Engineer: The target is a carrier domain-containing protein from Chitinophagaceae: MEKTISYTEVIKGYILRCAGLMELDENTDIFESGIVNSLFIIQLMTFLERDFKIKITMEDLDISNFKSVKTIASFVTRKVSRVN

The starting design is a 67-residue minibinder: NNDAGIPPATLKKIRAKSKELVKMGKDFFLKLAKYLGIPVTKKIYKKMERLIRKIIYLIAKDFVLNQ

Where do they meet?

Analyst: Two binder helices lie across a largely helical site. Helix 1 covers hydrophobic target residues including F31, I41, M45, M58 and I63, while helix 2 runs along the target's L39, I42 and T46. Every structure and every effect on binding described here is computed, not measured. Each variant is compared with the template, the best design so far.

Engineer: What does L51A do? The binder's L51, in helix 2, has no consistent contact with the target.

Analyst: Computed binding goes down sharply, and no reliable complex emerges. Target contacts don't explain this; the leucine may support the binder's own fold.

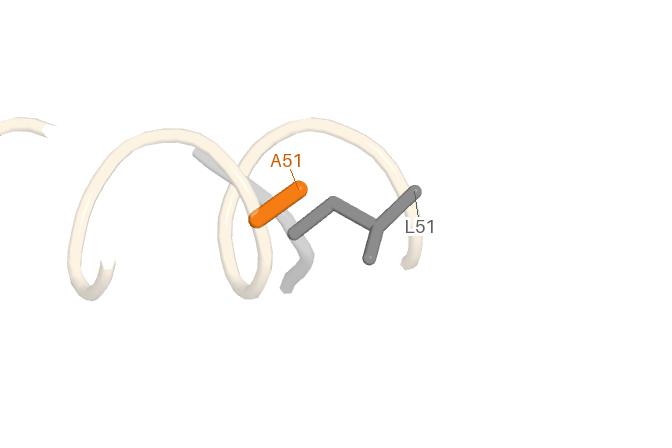
L51A, with the old side chain gray and the new one orange; target residues, blue in close-ups, are too distant to appear here. The close-ups each come from a single predicted structure, whose polar contacts are dashed; some don't hold up in repeat predictions, and the text doesn't count them.

Engineer: And M24L? This helix 1 methionine nestles among the target's M45, I56, T57, M58 and L61.

Analyst: It is predicted to impair binding severely, leaving the binder's placement uncertain. Leucine is also hydrophobic, but it is shorter and branched, so this pocket probably needs methionine's reach and flexibility.

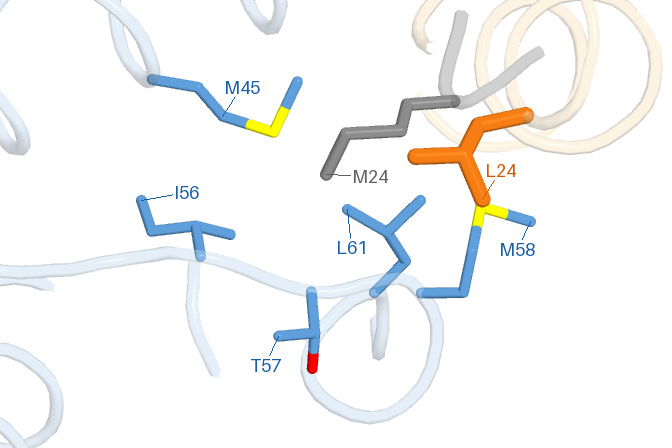
M24L, laid onto the template's pose, with target M45, I56, T57, M58 and L61.

Engineer: The binder's F28 rests against the target's F31, I41 and I63. What about F28V?

Analyst: Predicted binding is greatly reduced, with no dependable bound arrangement. Valine likely cannot fill the space the ring occupies, and it is less comfortable in a helix.

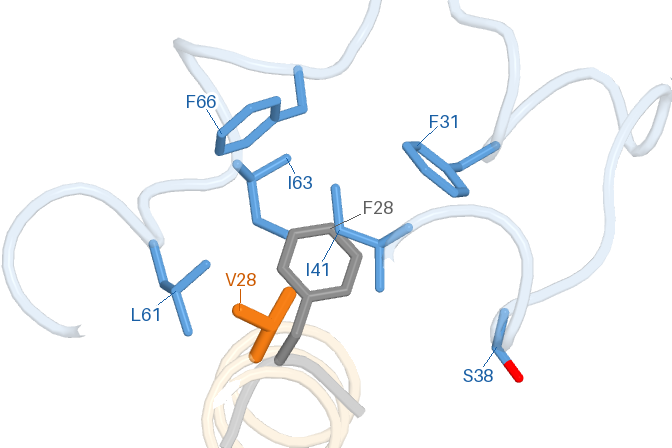
F28V, overlaid on the template's pose, with target residues including F31, I41, I63 and F66.

Engineer: How does Y35N fare? The binder's tyrosine hydrogen-bonds to target D29 and lies against both D29 and I63.

Analyst: Computed binding falls steeply, and the complex is poorly defined. Asparagine can form hydrogen bonds, but is probably too short to reach D29 while covering I63.

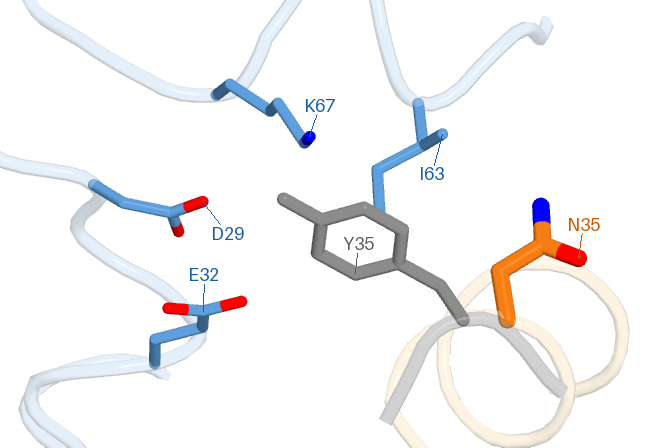
Y35N beside target D29, E32, I63 and K67.

Engineer: Back at the binder ring that meets target F31, I41 and I63, what does F28L give?

Analyst: A large drop in predicted binding, with no trustworthy placement. Since both leucine and valine fall short, hydrophobicity alone seems insufficient. The ring's size and flat shape probably matter.

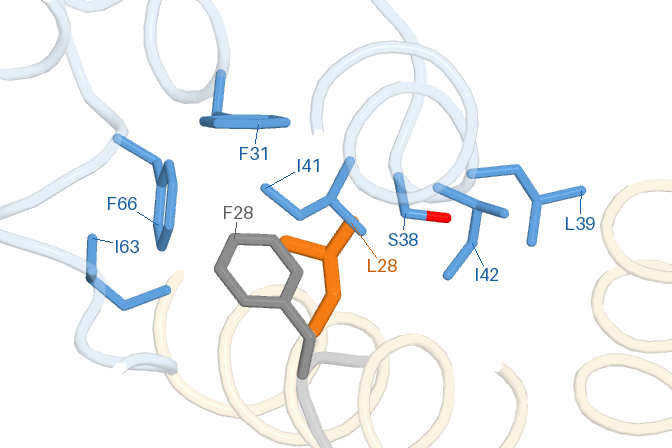
F28L, set on the template's pose, with target residues including F31, I41, I42 and I63.

Engineer: In helix 2, the binder's F63 leans on target T46. What happens with F63D?

Analyst: It is predicted to impair binding greatly, and no clear docking emerges. Aspartate removes a broad nonpolar surface and puts a negative charge near target E49; either could contribute.

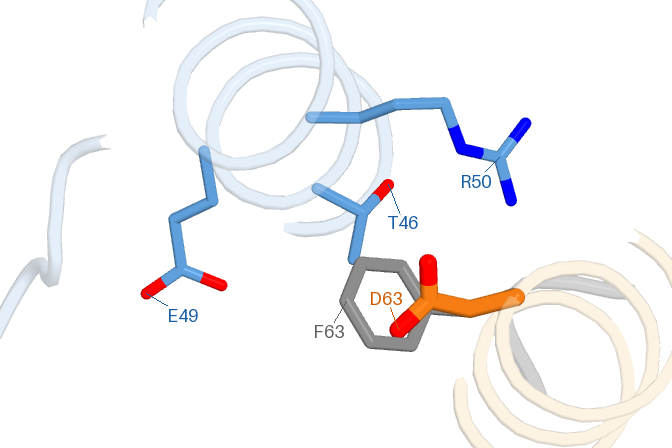
F63D, laid onto the template's pose, with target T46, E49 and R50.

Engineer: And I59N, where the binder's isoleucine touches target I42 and T46?

Analyst: Computed binding goes far down, without a credible complex to inspect. In this template, asparagine may leave its amide without hydrogen-bond partners or weaken the helix.

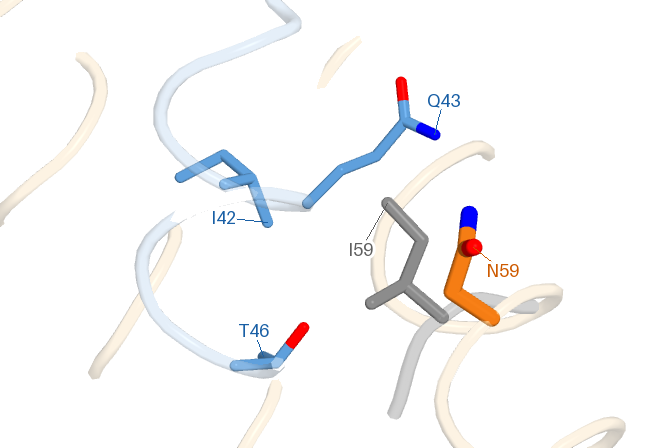
I59N, overlaid on the template's pose, with target I42, Q43 and T46.

Engineer: The binder's K31 hydrogen-bonds to the backbone of target L61 and contacts target I63. What does K31E do?

Analyst: Predicted binding is reduced. Glutamate keeps the I63 contact but loses the hydrogen bond, likely because it cannot donate to a backbone carbonyl as lysine can. Elsewhere, binder I59 leaves target T46, and a backbone hydrogen bond to target R50 shifts from binder D62 to N66.

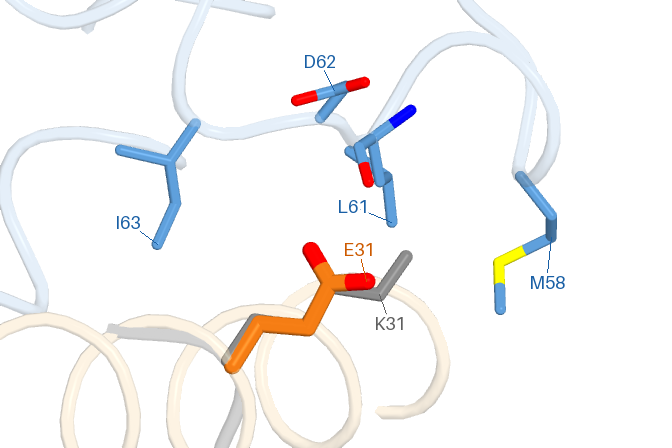
K31E near target M58, L61, D62 and I63.

Engineer: What about M24K, at the methionine surrounded by target M45, I56, T57, M58 and L61?

Analyst: Computed binding drops heavily, and the binder has no settled position. Lysine is long and flexible like methionine, but burying its charge in this mostly nonpolar pocket is probably costly.

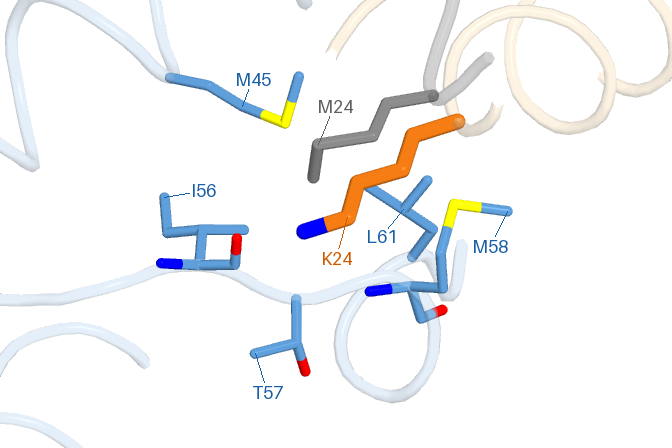
M24K, set on the template's pose, among target M45, I56, T57, M58 and L61.

Engineer: The binder's I55 sits against target L39. How does I55Q compare?

Analyst: It is predicted to improve binding, and this variant becomes the template. Glutamine still touches L39, which binder I56 now reaches too, while binder D62 loses its backbone bond to target R50. Glutamine may suit a partly exposed position, offering carbons for packing and a polar tip for water.

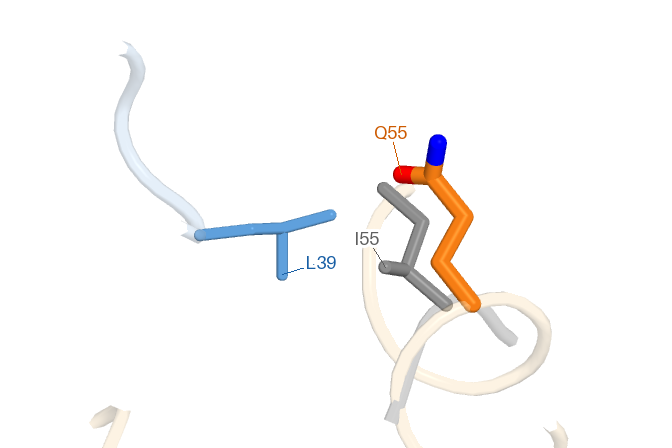
I55Q next to target L39.

Engineer: And L58K? That helix 2 leucine makes no lasting contact with the target.

Analyst: Computed binding goes down. Lysine finds no regular partner either, and binder Y35 loses a contact with target E32. The effect looks indirect, perhaps through the binder's own packing.

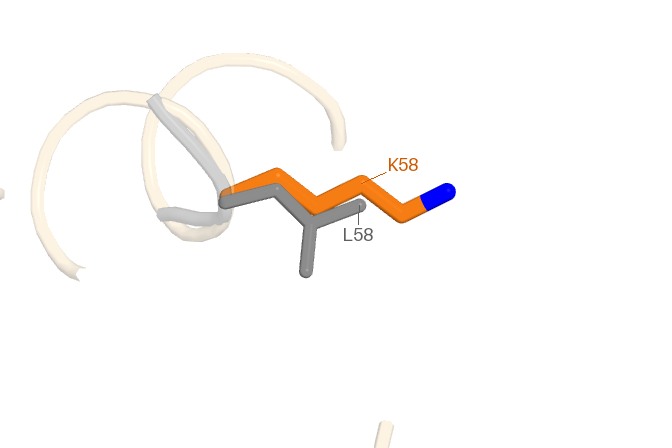
L58K, with no target residue near enough to draw.

Engineer: The binder's L36 lies against target E32. What comes of L36M?

Analyst: Predicted binding is essentially unchanged, so the template keeps leucine. Methionine makes the same contact, suggesting that either nonpolar side chain can serve here.

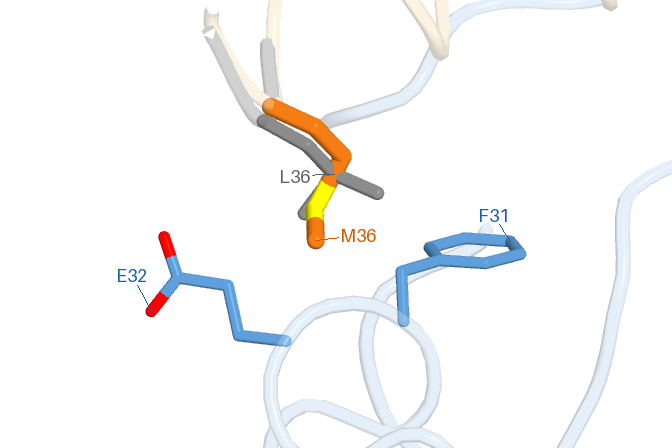
L36M with target F31 and E32.

Engineer: In this template, binder I59 touches target I42, Q43 and T46. What does I59T do?

Analyst: It is predicted to impair binding. Threonine retains only T46. Binder Q55 and I56 both lose target L39, and binder Y35 loses target E32, although binder K23 gains target M58. Helix 2 may sit less favorably as a result.

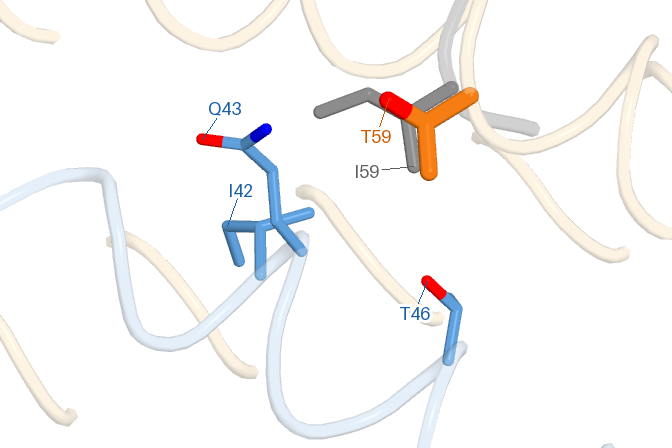
I59T facing target I42, Q43 and T46.

Engineer: What about I56S? The binder's I56 currently contacts target L39.

Analyst: Computed binding goes up, and I56S joins I55Q in the template. Serine only grazes target I42, but binder M48 and L51 take over target L39, which binder Q55 releases. Binder K31 gains contact with target I63, while binder Y35 loses target E32. A smaller side chain plausibly lets helix 2 settle differently.

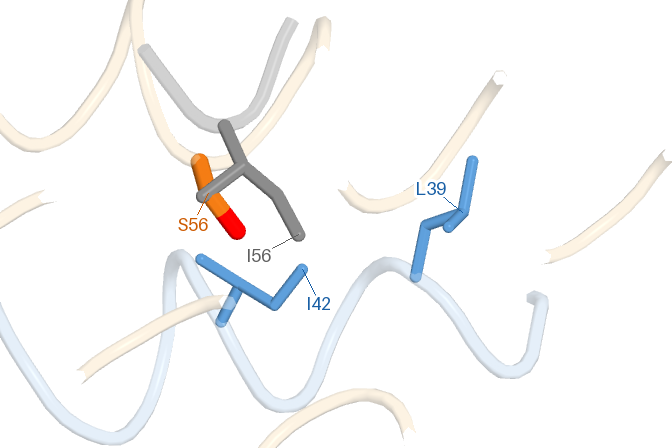
I56S with target L39 and I42.

Engineer: The binder's Y35 still hydrogen-bonds to target D29 and covers target I63. How does Y35D fare?

Analyst: Predicted binding is sharply reduced. Aspartate hardly reaches I63 and loses the bond to D29, whose charge may repel it. Together with Y35N, this suggests a need for tyrosine's long ring and hydroxyl.

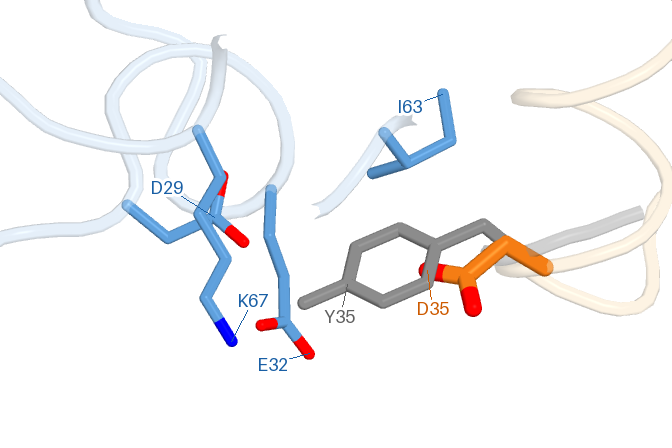
Y35D beside target D29, E32, I63 and K67.

Engineer: And I59S, with the binder's isoleucine still against target I42, Q43 and T46?

Analyst: Predicted binding is improved, and the substitution is carried forward. Serine only brushes those residues, while binder Q55 gains target Q43 and binder F63 gains target E49. Its small size may let these neighbors approach in a way asparagine and threonine do not. Those variants come from templates without I56S, however, so the benefit could depend on that substitution.

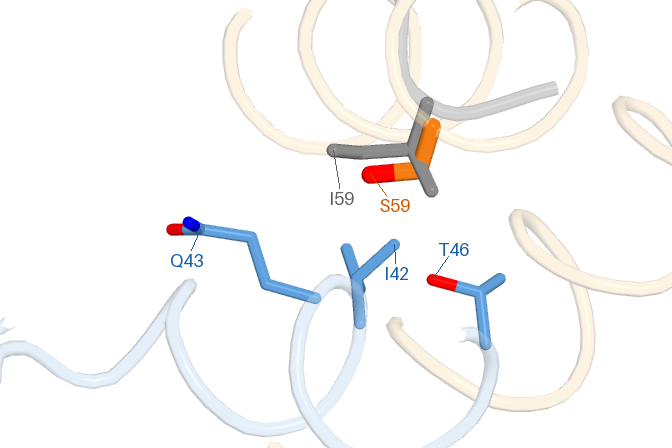
I59S facing target I42, Q43 and T46.

Engineer: Binder Q55 now lies along target I42 and Q43. What does Q55N give?

Analyst: Computed binding goes down steeply, with no convincing bound structure. Asparagine keeps the amide but is one carbon shorter and less suited to helices, so polarity alone is probably not enough.

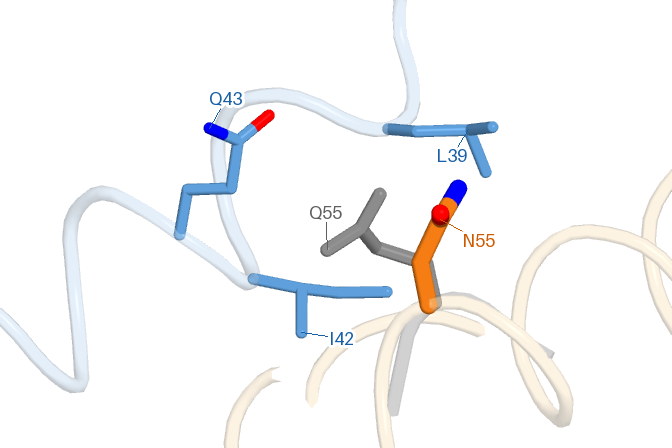
Q55N, laid onto the template's pose, with target L39, I42 and Q43.

Engineer: Binder F63 now spans target T46, E49 and R50. What about F63E?

Analyst: It is predicted to impair binding. Glutamate holds only T46 and forms no salt bridge with R50. As with F63D, an acid seems a poor replacement for the ring's broad surface, especially near E49.

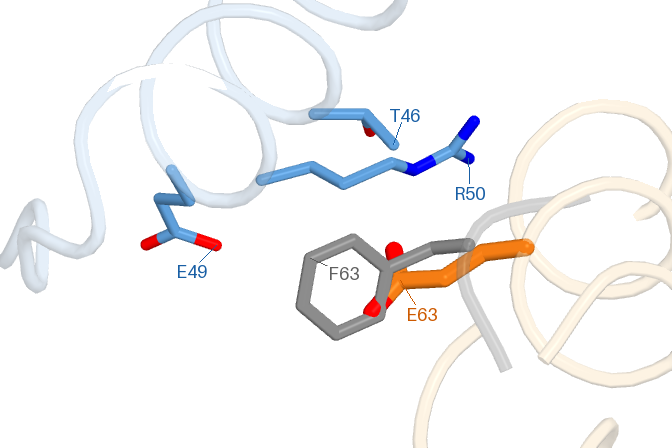
F63E with target T46, E49 and R50.

Engineer: Which design comes out best overall?

Analyst: The one carrying I55Q, I56S and I59S: NNDAGIPPATLKKIRAKSKELVKMGKDFFLKLAKYLGIPVTKKIYKKMERLIRKQSYLSAKDFVLNQ

Its predicted binding is far better than that of the start, and its interface is modelled with confidence.

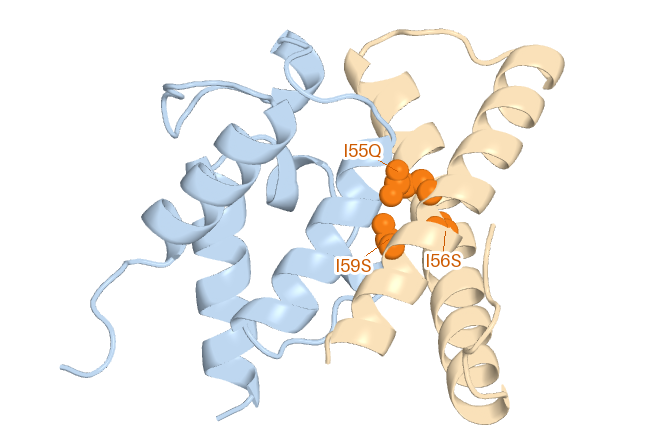
The whole final complex, with the target pale blue, the binder pale orange and the side chains that differ from the start as orange spheres.

Engineer: So what does this target want from a binder?

Analyst: On binder helix 1, the predictions favor a flexible, uncharged methionine at 24 for the pocket around target M45, and an aromatic ring at 28 against target F31 and I41. They also favor two hydrogen-bond donors: lysine at 31 for the target's L61 backbone and tyrosine at 35 for its D29. Binder position 36 accepts leucine or methionine.

On helix 2, they favor glutamine at 55, small serines at 56 and 59 together, and phenylalanine at 63 across target T46, E49 and R50. The binder's leucines at 51 and 58 are worth keeping even when they make no direct contact. The predictions argue against leucine or lysine at binder position 24, smaller aliphatic residues at 28, acids at 31, 35 or 63, asparagine at 35, 55 or 59, and threonine at 59.